Scientist: The target is a Cupin-2 domain-containing protein, or possibly one domain of it: MHLDKSAGIATVTFTPCARTHWHTHVEGQMIHVLSGSGWICDKGGKAKRIRAGDTIWASPGTTHWHGADDESVMTHLVMVTGETNWHEPVTEEEYKIREE

The starting antibody Fv, numbered sequentially along each chain, is: VH: EVQLQQSGPELVQPGASVKISCKTSGYDFTEYNVHWVKQSHGKSLEWIGGIIPGDDYTSYKQSFKDKATLTVDKSSSTAYMELNSLTSEDSAVYYCATERLKYWGQGTLVTVSA VL: DILLTQSPAILSVSPGERVSFSCRASQSVQFYLHWFQQRINGSPRLLIEYISKSASGIPSRFSGSGSGTDFTLTINSVESEDIADYYCQQDLEDPWTFGSGTKLEIK

Predicted complex (target, then binder):
Amino acid sequence: MHLDKSAGIATVTFTPCARTHWHTHVEGQMIHVLSGSGWICDKGGKAKRIRAGDTIWASPGTTHWHGADDESVMTHLVMVTGETNWHEPVTEEEYKIREE
Amino acid sequence: EVQLQQSGPELVQPGASVKISCKTSGYDFTEYNVHWVKQSHGKSLEWIGGIIPGDDYTSYKQSFKDKATLTVDKSSSTAYMELNSLTSEDSAVYYCATERLKYWGQGTLVTVSA
Amino acid sequence: DILLTQSPAILSVSPGERVSFSCRASQSVQFYLHWFQQRINGSPRLLIEYISKSASGIPSRFSGSGSGTDFTLTINSVESEDIADYYCQQDLEDPWTFGSGTKLEIK
């Protein structure tokens, strides 16, 4: 069996407070914010705000979440290749850990 | 209210297998992982692993990868842990827990007879 | 694996005394440090999450503090119902790990 590279491209809309589970993209993930405002957070860090026009590269093997702000819808484009390992849901306490 | 009801005590012979059930209620079963924890007599707690009910992704402590198998039945909101090739070292109370480790079952005593 | 070391193994105090439980991690667990109580014949009960946040329904006499690798659970005025084993736990990374526990005895 031979597995060639595969790529996923999607546009995802998050309602306020909605966010992904913690997850790891083995080959990395590109995120481009199309509209609204939200957050991206590496495991063990604080969430950094992202907003329309921002492009973020999540390095291979990093564990993170991303989603909308608690008062804004956010829509982003994602591109990912390879496996995604889904982990625990992001708790309300983790969701609120933010940079100024 | 979140409740986790585990199956009753098991007395088994060495080399056998046992399958422990954990029936959940009071929350969206597919939203939160179910975790399993071992507690040997009078000893500390040891995380075995967890399972995501929606896509069956599992995570195991390395020492349990060949010992335990985690599964779920979404239609009954029930998680299962199967322990194989039992030895006296597997005698313990086994807990299920959800929402990380916020809510716990009552525990299932497994006794492996000599 | 992140090792959590609890000391002492047994604390023996009189009712009304202040008691503190120590937990030391072998590497930083950042804020992913939680405390559990387990009474005899009971299931573990979450007391404190994320170092210092009390879980719902937990008496105010329980508090948590610390950072990085050194953590403390404190009971300001011990009551007889506090007789139990106390465990710290980290969930920063797999495998999740628990400390060896500290048993609280009341004189």
């Amino acid at each position: 069996m031979h597995l060639d590279k595969s790529a996923g491209i999607a546009t995802v809309t998050f309602t306020p407070c909605a966010r992904t589970h913690w997850h790891t993209h083995v080959e990395g993930q590109m995120i481009h914010v199309l509209s609204g405002s939200g957050w991206i957070c590496d495991k063990g860090g604080k969430a950094k705000r992202i907003r329309a026009g921002d492009t973020i590269w999540a390095s291979p093997g990093t564990t993170h979440w991303h989603g909308a702000d608690d008062e804004s819808v956010m829509t982003h484009l994602v591109m990912v290749t390879g496996e995604t390992n889904w982990h625990e849901p992001v708790t309300e306490e983790e969701y609120k850990i933010r940079e100024e | 209210e979140v409740q986790l009801q585990q199956s009753g005590p098991e007395l088994v012979q060495p080399g056998a297998s046992v399958k422990i059930s954990c029936k959940t209620s009071g929350y969206d079963f597919t939203e939160y992982n179910v975790h399993w924890v071992k507690q040997s007599h009078g000893k500390s707690l040891e995380w075995i692993g967890g399972i995501i009910p929606g896509d069956d992704y599992t995570s195991y402590k390395q020492s349990f990868k060949d010992k335990a198998t985690l599964t779920v039945d979404k239609s009954s909101s029930t998680a299962y842990m199967e322990l194989n090739s039992l030895t006296s070292e597997d005698s313990a109370v086994y807990y299920c827990a959800t929402e990380r480790l916020k809510y716990w079952g009552q525990g299932t005593l497994v006794t492996v007879s000599a | 694996d992140i090792l959590l070391t609890q000391s002492p193994a047994i604390l023996s105090v009189s009712p009304g005394e202040r008691v503190s439980f120590s937990c030391r991690a072998s590497q930083s667990v950042q804020f992913y440090l939680h405390w559990f109580q387990q009474r005899i014949n009971g299931s573990p009960r979450l007391l404190i999450e994320y170092i210092s946040k009390s879980a719902s329904g937990i008496p105010s006499r329980f508090s948590g503090s610390g950072s990085g690798t050194d953590f403390t659970l404190t009971i300001n005025s011990v009551e007889s119902e506090d007789i139990a084993d106390y465990y710290c736990q980290q969930d920063l990374e797999d495998p999740w790990t628990f400390g060896s526990g500290t048993k609280l005895e009341i004189k």

Colleague: All structures and binding outcomes here come from a prediction model, not from measurement.

Scientist: What does VL L92E do?

Colleague: The predicted effect is strongly negative. VL L92, in CDR-L3, rests against target K43 and hydrogen-bonds to it through its own backbone. Glutamate might seem a natural partner for lysine, but the candidate has no reliable docking arrangement, so the cause is unclear.

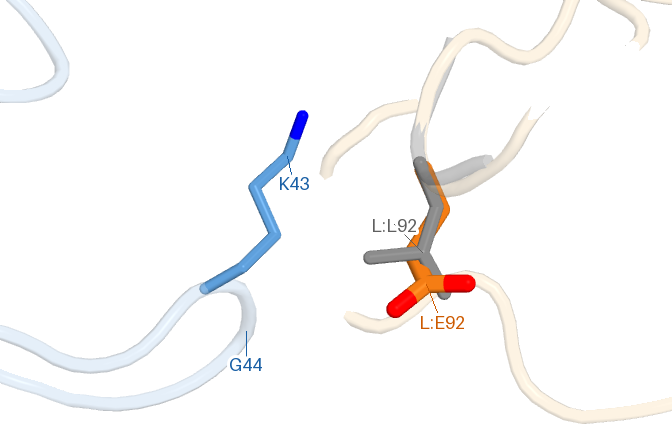
VL L92E overlaid on the earlier pose near target K43 and G44, with the old side chain gray, the new one orange and the target blue. Only one of the repeated predictions is pictured each time, with dashes for its possible hydrogen bonds; the text follows the consensus of the predictions, so the two can differ.

Scientist: And VH Y57M, in CDR-H2?

Colleague: That swap is expected to hurt. The tyrosine lies against target W86, and with methionine the model cannot place the antibody confidently. A flexible chain without a hydroxyl may be a poor substitute here.

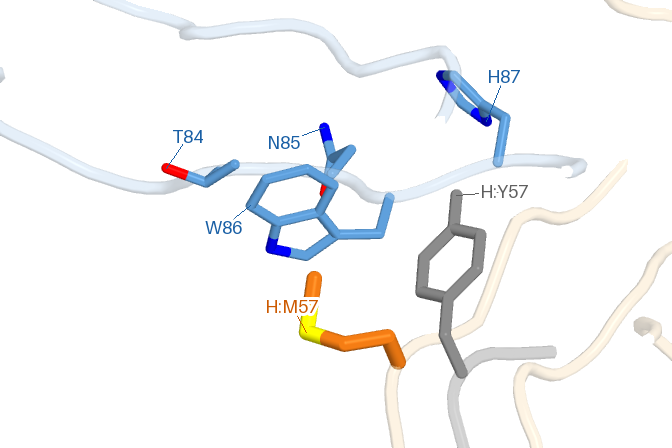
VH Y57M beside target T84, N85, W86 and H87.

Scientist: What about VH N33L/I52E/R100Y with VL F31K?

Colleague: Together they are expected to hurt badly. In the baseline, VH N33 hydrogen-bonds to target E88, VH I52 touches target W86, VH R100 forms a salt bridge with target E94, and VL F31 meets target I97. No dependable pose remains. Losing the salt bridge could matter, but no single swap can be blamed.

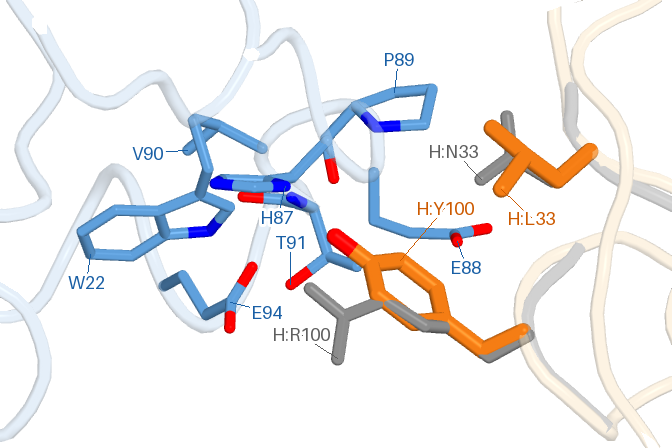
VH R100Y and N33L overlaid on the earlier pose, near target H87, E88, P89 and E94.

Scientist: How does VL Y50L fare?

Colleague: The predicted effect is neutral, so the baseline stays. This CDR-L2 tyrosine only grazes target T91 and E94, and leucine makes no lasting contact, so little seems to be lost in this pose. Elsewhere, VH Y57 gains a hydrogen bond to target N85.

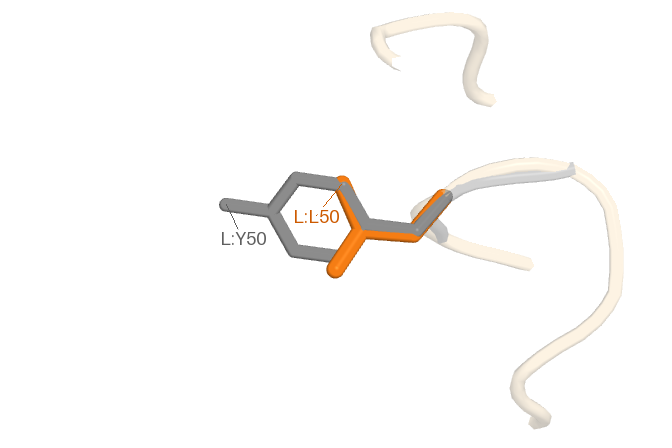
VL Y50L, with the old binder overlaid on the new pose and no target residue close enough to draw.

Scientist: What happens with VL Q30H?

Colleague: It is expected to help, and becomes the baseline. Both side chains sit against target G44 from CDR-L1, and a flat ring may fit better over a glycine's exposed backbone. The hydrogen bond from VH Y57 to target N85 appears again, but it also accompanies the neutral swap, so the contacts don't fully explain the gain.

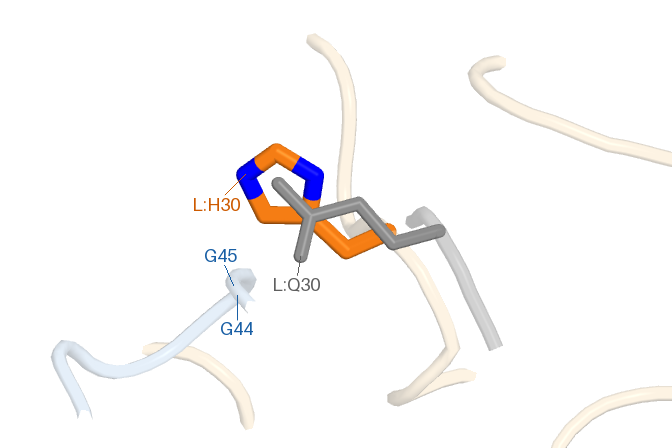
VL Q30H beside target G44 and G45.

Scientist: What does VH Y57M do on this baseline?

Colleague: Its predicted effect is again negative. The tyrosine now touches target N85 and W86, hydrogen-bonding to the former and to the backbone of the latter. Methionine keeps only the packing with W86, which suggests that polar bonding to this strand matters. VH R100 also loses its bond to the target P89 backbone and sits near the like charge of target K43.

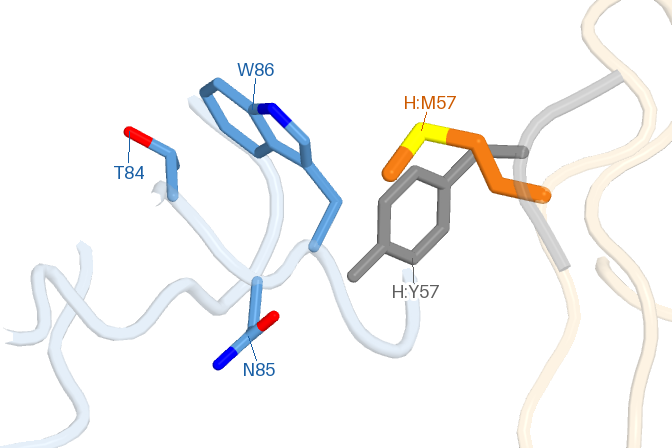
VH Y57M with target T84, N85 and W86.

Scientist: And VH N33L/I52L/Y57D/S59Y?

Colleague: The predicted effect is positive, and all four carry forward. VH L33 trades asparagine's hydrogen bonds for packing against target H87 and E88. VH L52 keeps contact with target W86 but not H21. VH D57 gives up target N85 while retaining the bond to the W86 backbone. VH Y59, where serine made no lasting contact, also bonds to that backbone and leans on target H87.

Elsewhere, VH E31 gains contacts with target H21 and P89, while VL L92 loses its hold on target K43 and VH R100 its bond to target P89. Fuller coverage of the strand may outweigh those losses, but the credit belongs to the group.

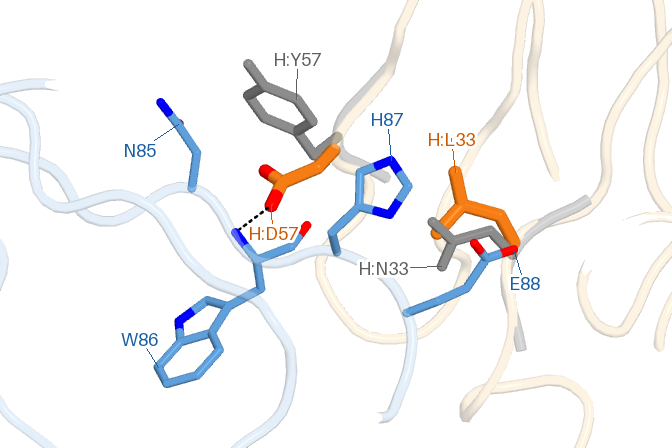
VH Y57D and N33L along target N85 to E88, with the old binder overlaid on the new pose.

Scientist: What about VH Y32F/L33I with VL Y32N/Y50H?

Colleague: This candidate is expected to hurt greatly. In the baseline, VH Y32 touches target P89, and VH L33 covers target H87 and E88. VL Y32 packs against target K43 and E94, hydrogen-bonding to E94, while VL Y50 now bonds to target T91 and lies against E93 and E94. The model finds no convincing pose after the swaps, and their effects can't be separated.

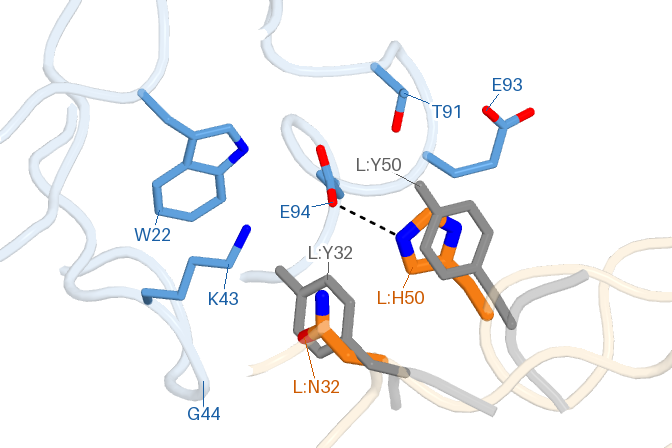
VL Y50H and Y32N near target K43, T91, E93 and E94.

Scientist: How about VH H35A?

Colleague: A strongly negative effect is predicted. This CDR-H1 histidine hydrogen-bonds to target E88, which alanine cannot do, and the docking becomes uncertain. That carboxylate probably needs a polar partner among the side chains surrounding it.

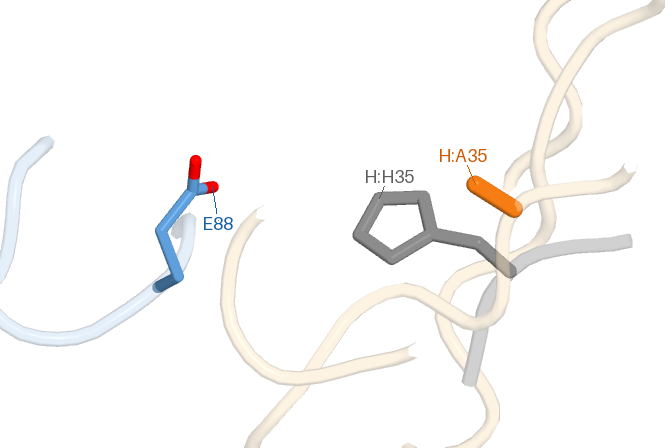
VH H35A with target E88.

Scientist: And VL F31K by itself?

Colleague: Alone it is expected to help, and it joins the baseline. Phenylalanine only touches target I97. Lysine keeps that contact, plausibly through its hydrocarbon stem, and adds a salt bridge to target E93 on the acidic helix. A swap from an unfavorable group can thus be useful on its own in another background.

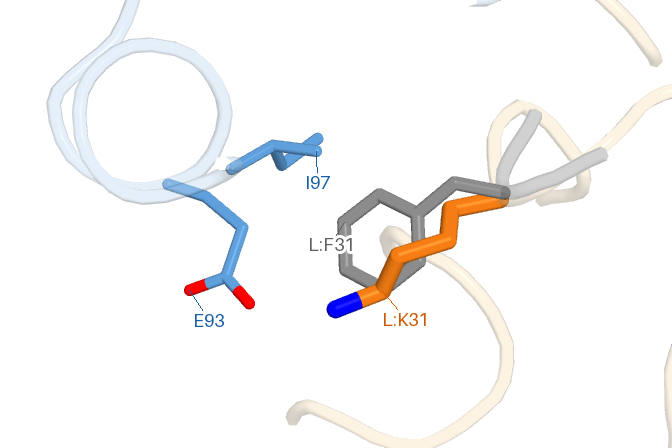
VL F31K with target E93 and I97.

Scientist: What comes of VH E31L/Y32L/D57M/R100K?

Colleague: The predicted effect is sharply negative. VH L31 loses glutamate's hydrogen bond to target H21, and VH M57 exchanges the bond to the target W86 backbone for contact with N85. VH L32 still touches target P89, and VH K100 preserves the E88 contact and E94 salt bridge on the target. The lost hydrogen bonds are plausible causes, though a retained contact doesn't prove a swap harmless.

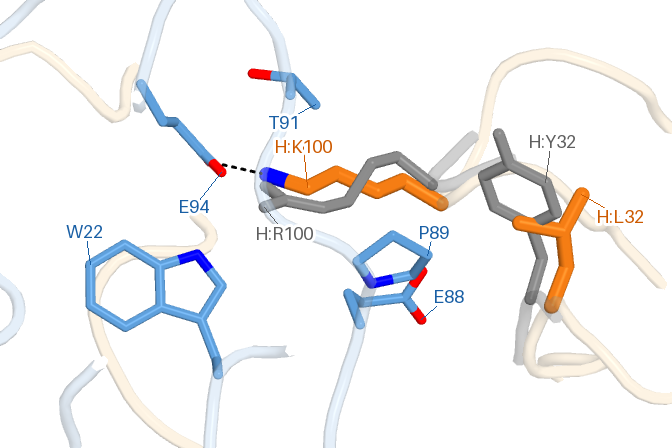
VH R100K and Y32L near target E88, P89, T91 and E94.

Scientist: Then what does VH Y32L do alone?

Colleague: It is expected to hurt severely, even without the others. The CDR-H1 tyrosine lies against target P89, and leucine leaves no trustworthy pose. Aromatic faces pack well against proline, so losing the ring may be the reason.

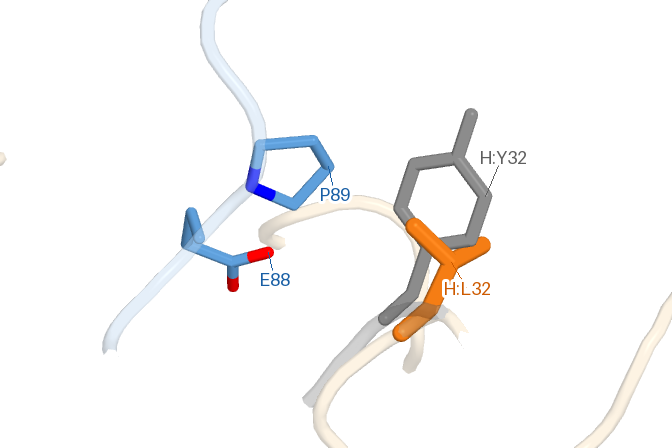
VH Y32L overlaid on the earlier pose, beside target E88 and P89.

Scientist: And VH Y59L?

Colleague: The predicted effect is negative. Leucine keeps the contact with target H87 but loses the hydrogen bond to the target W86 backbone. Tyrosine's reach and hydroxyl apparently both count.

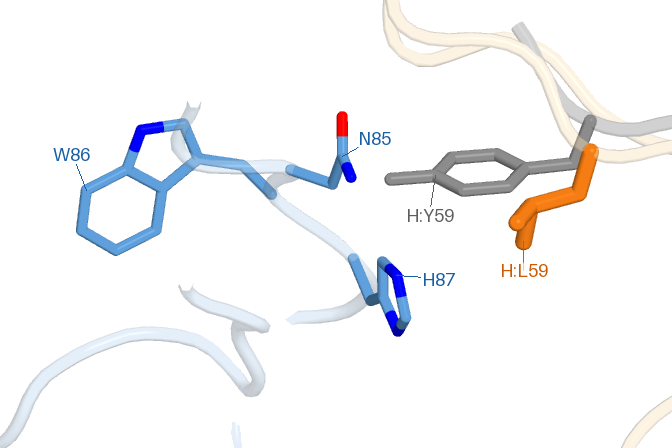
VH Y59L with target N85, W86 and H87.

Scientist: What about VL L92G?

Colleague: Expect it to hurt considerably. The leucine now only brushes target K43 and G44, and glycine actually adds a backbone-to-backbone hydrogen bond with G44. Meanwhile VL Y32 loses contact with target K43 and gains one with I97. Since glutamate is also unfavorable here, leucine may support the loop's shape, which direct contacts wouldn't reveal.

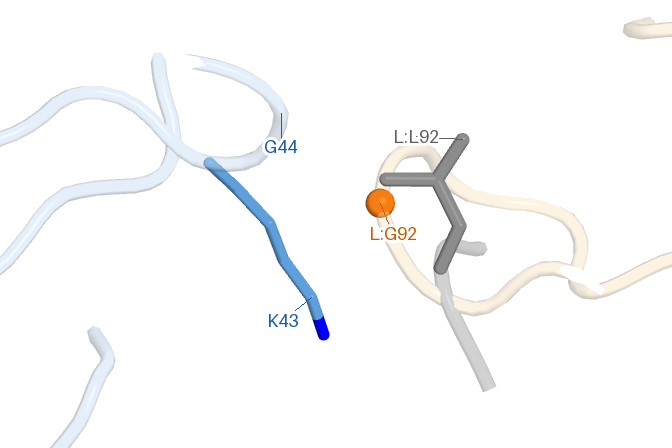
VL L92G beside target K43 and G44.

Scientist: How does VL Y50I turn out?

Colleague: The predicted effect is large and negative. Tyrosine bonds to target T91 and packs against E93 and E94, whereas isoleucine only skims E93. VH E31 also loses its bond to target H21. The earlier leucine swap replaces a tyrosine that is hardly engaged, so this position's importance seems to depend on the pose.

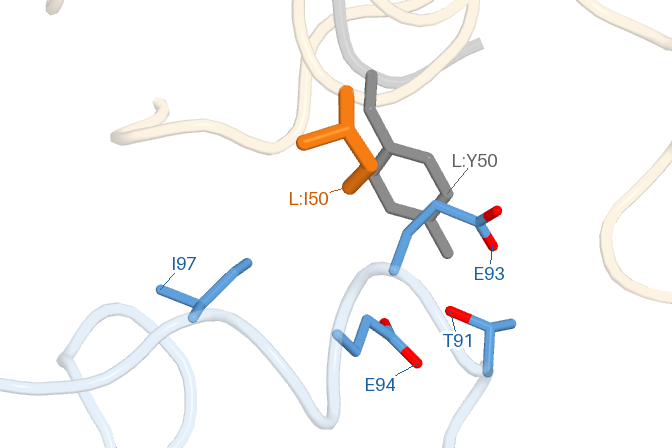
VL Y50I near target T91, E93, E94 and I97.

Scientist: Which design is best overall?

Colleague: The one with VH N33L/I52L/Y57D/S59Y and VL Q30H/F31K. It is predicted to be far better than the start, with moderate confidence in its interface.

Its sequence is: VH: EVQLQQSGPELVQPGASVKISCKTSGYDFTEYLVHWVKQSHGKSLEWIGGILPGDDDTYYKQSFKDKATLTVDKSSSTAYMELNSLTSEDSAVYYCATERLKYWGQGTLVTVSA VL: DILLTQSPAILSVSPGERVSFSCRASQSVHKYLHWFQQRINGSPRLLIEYISKSASGIPSRFSGSGSGTDFTLTINSVESEDIADYYCQQDLEDPWTFGSGTKLEIK

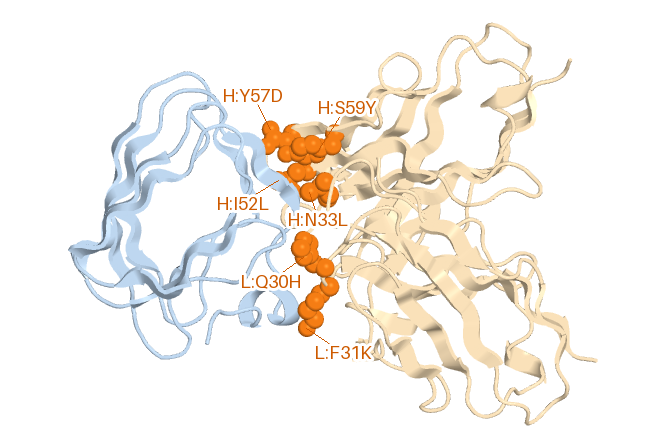
The final complex, with the target pale blue, the binder pale orange and the changed side chains as orange spheres.

Scientist: So what does this target want from a binder?

Colleague: Along the target strand from W86 to E88, the predictions favor packing combined with hydrogen bonds: VH H35 for E88, and VH Y59 for H87 and the W86 backbone. VH L33, L52 and D57 fit there too, though their support comes only as a group. Target P89 favors the ring of VH Y32.

On the acidic helix, they favor positive charges, with VL K31 and K53 at target E93 and VH R100 at target E94, flanked by VL Y32 and Y50. Near target G44, they favor VL H30 and keeping VL L92.

The changes to avoid are aliphatic replacements for engaged tyrosines, alanine at VH 35, and glutamate or glycine at VL 92.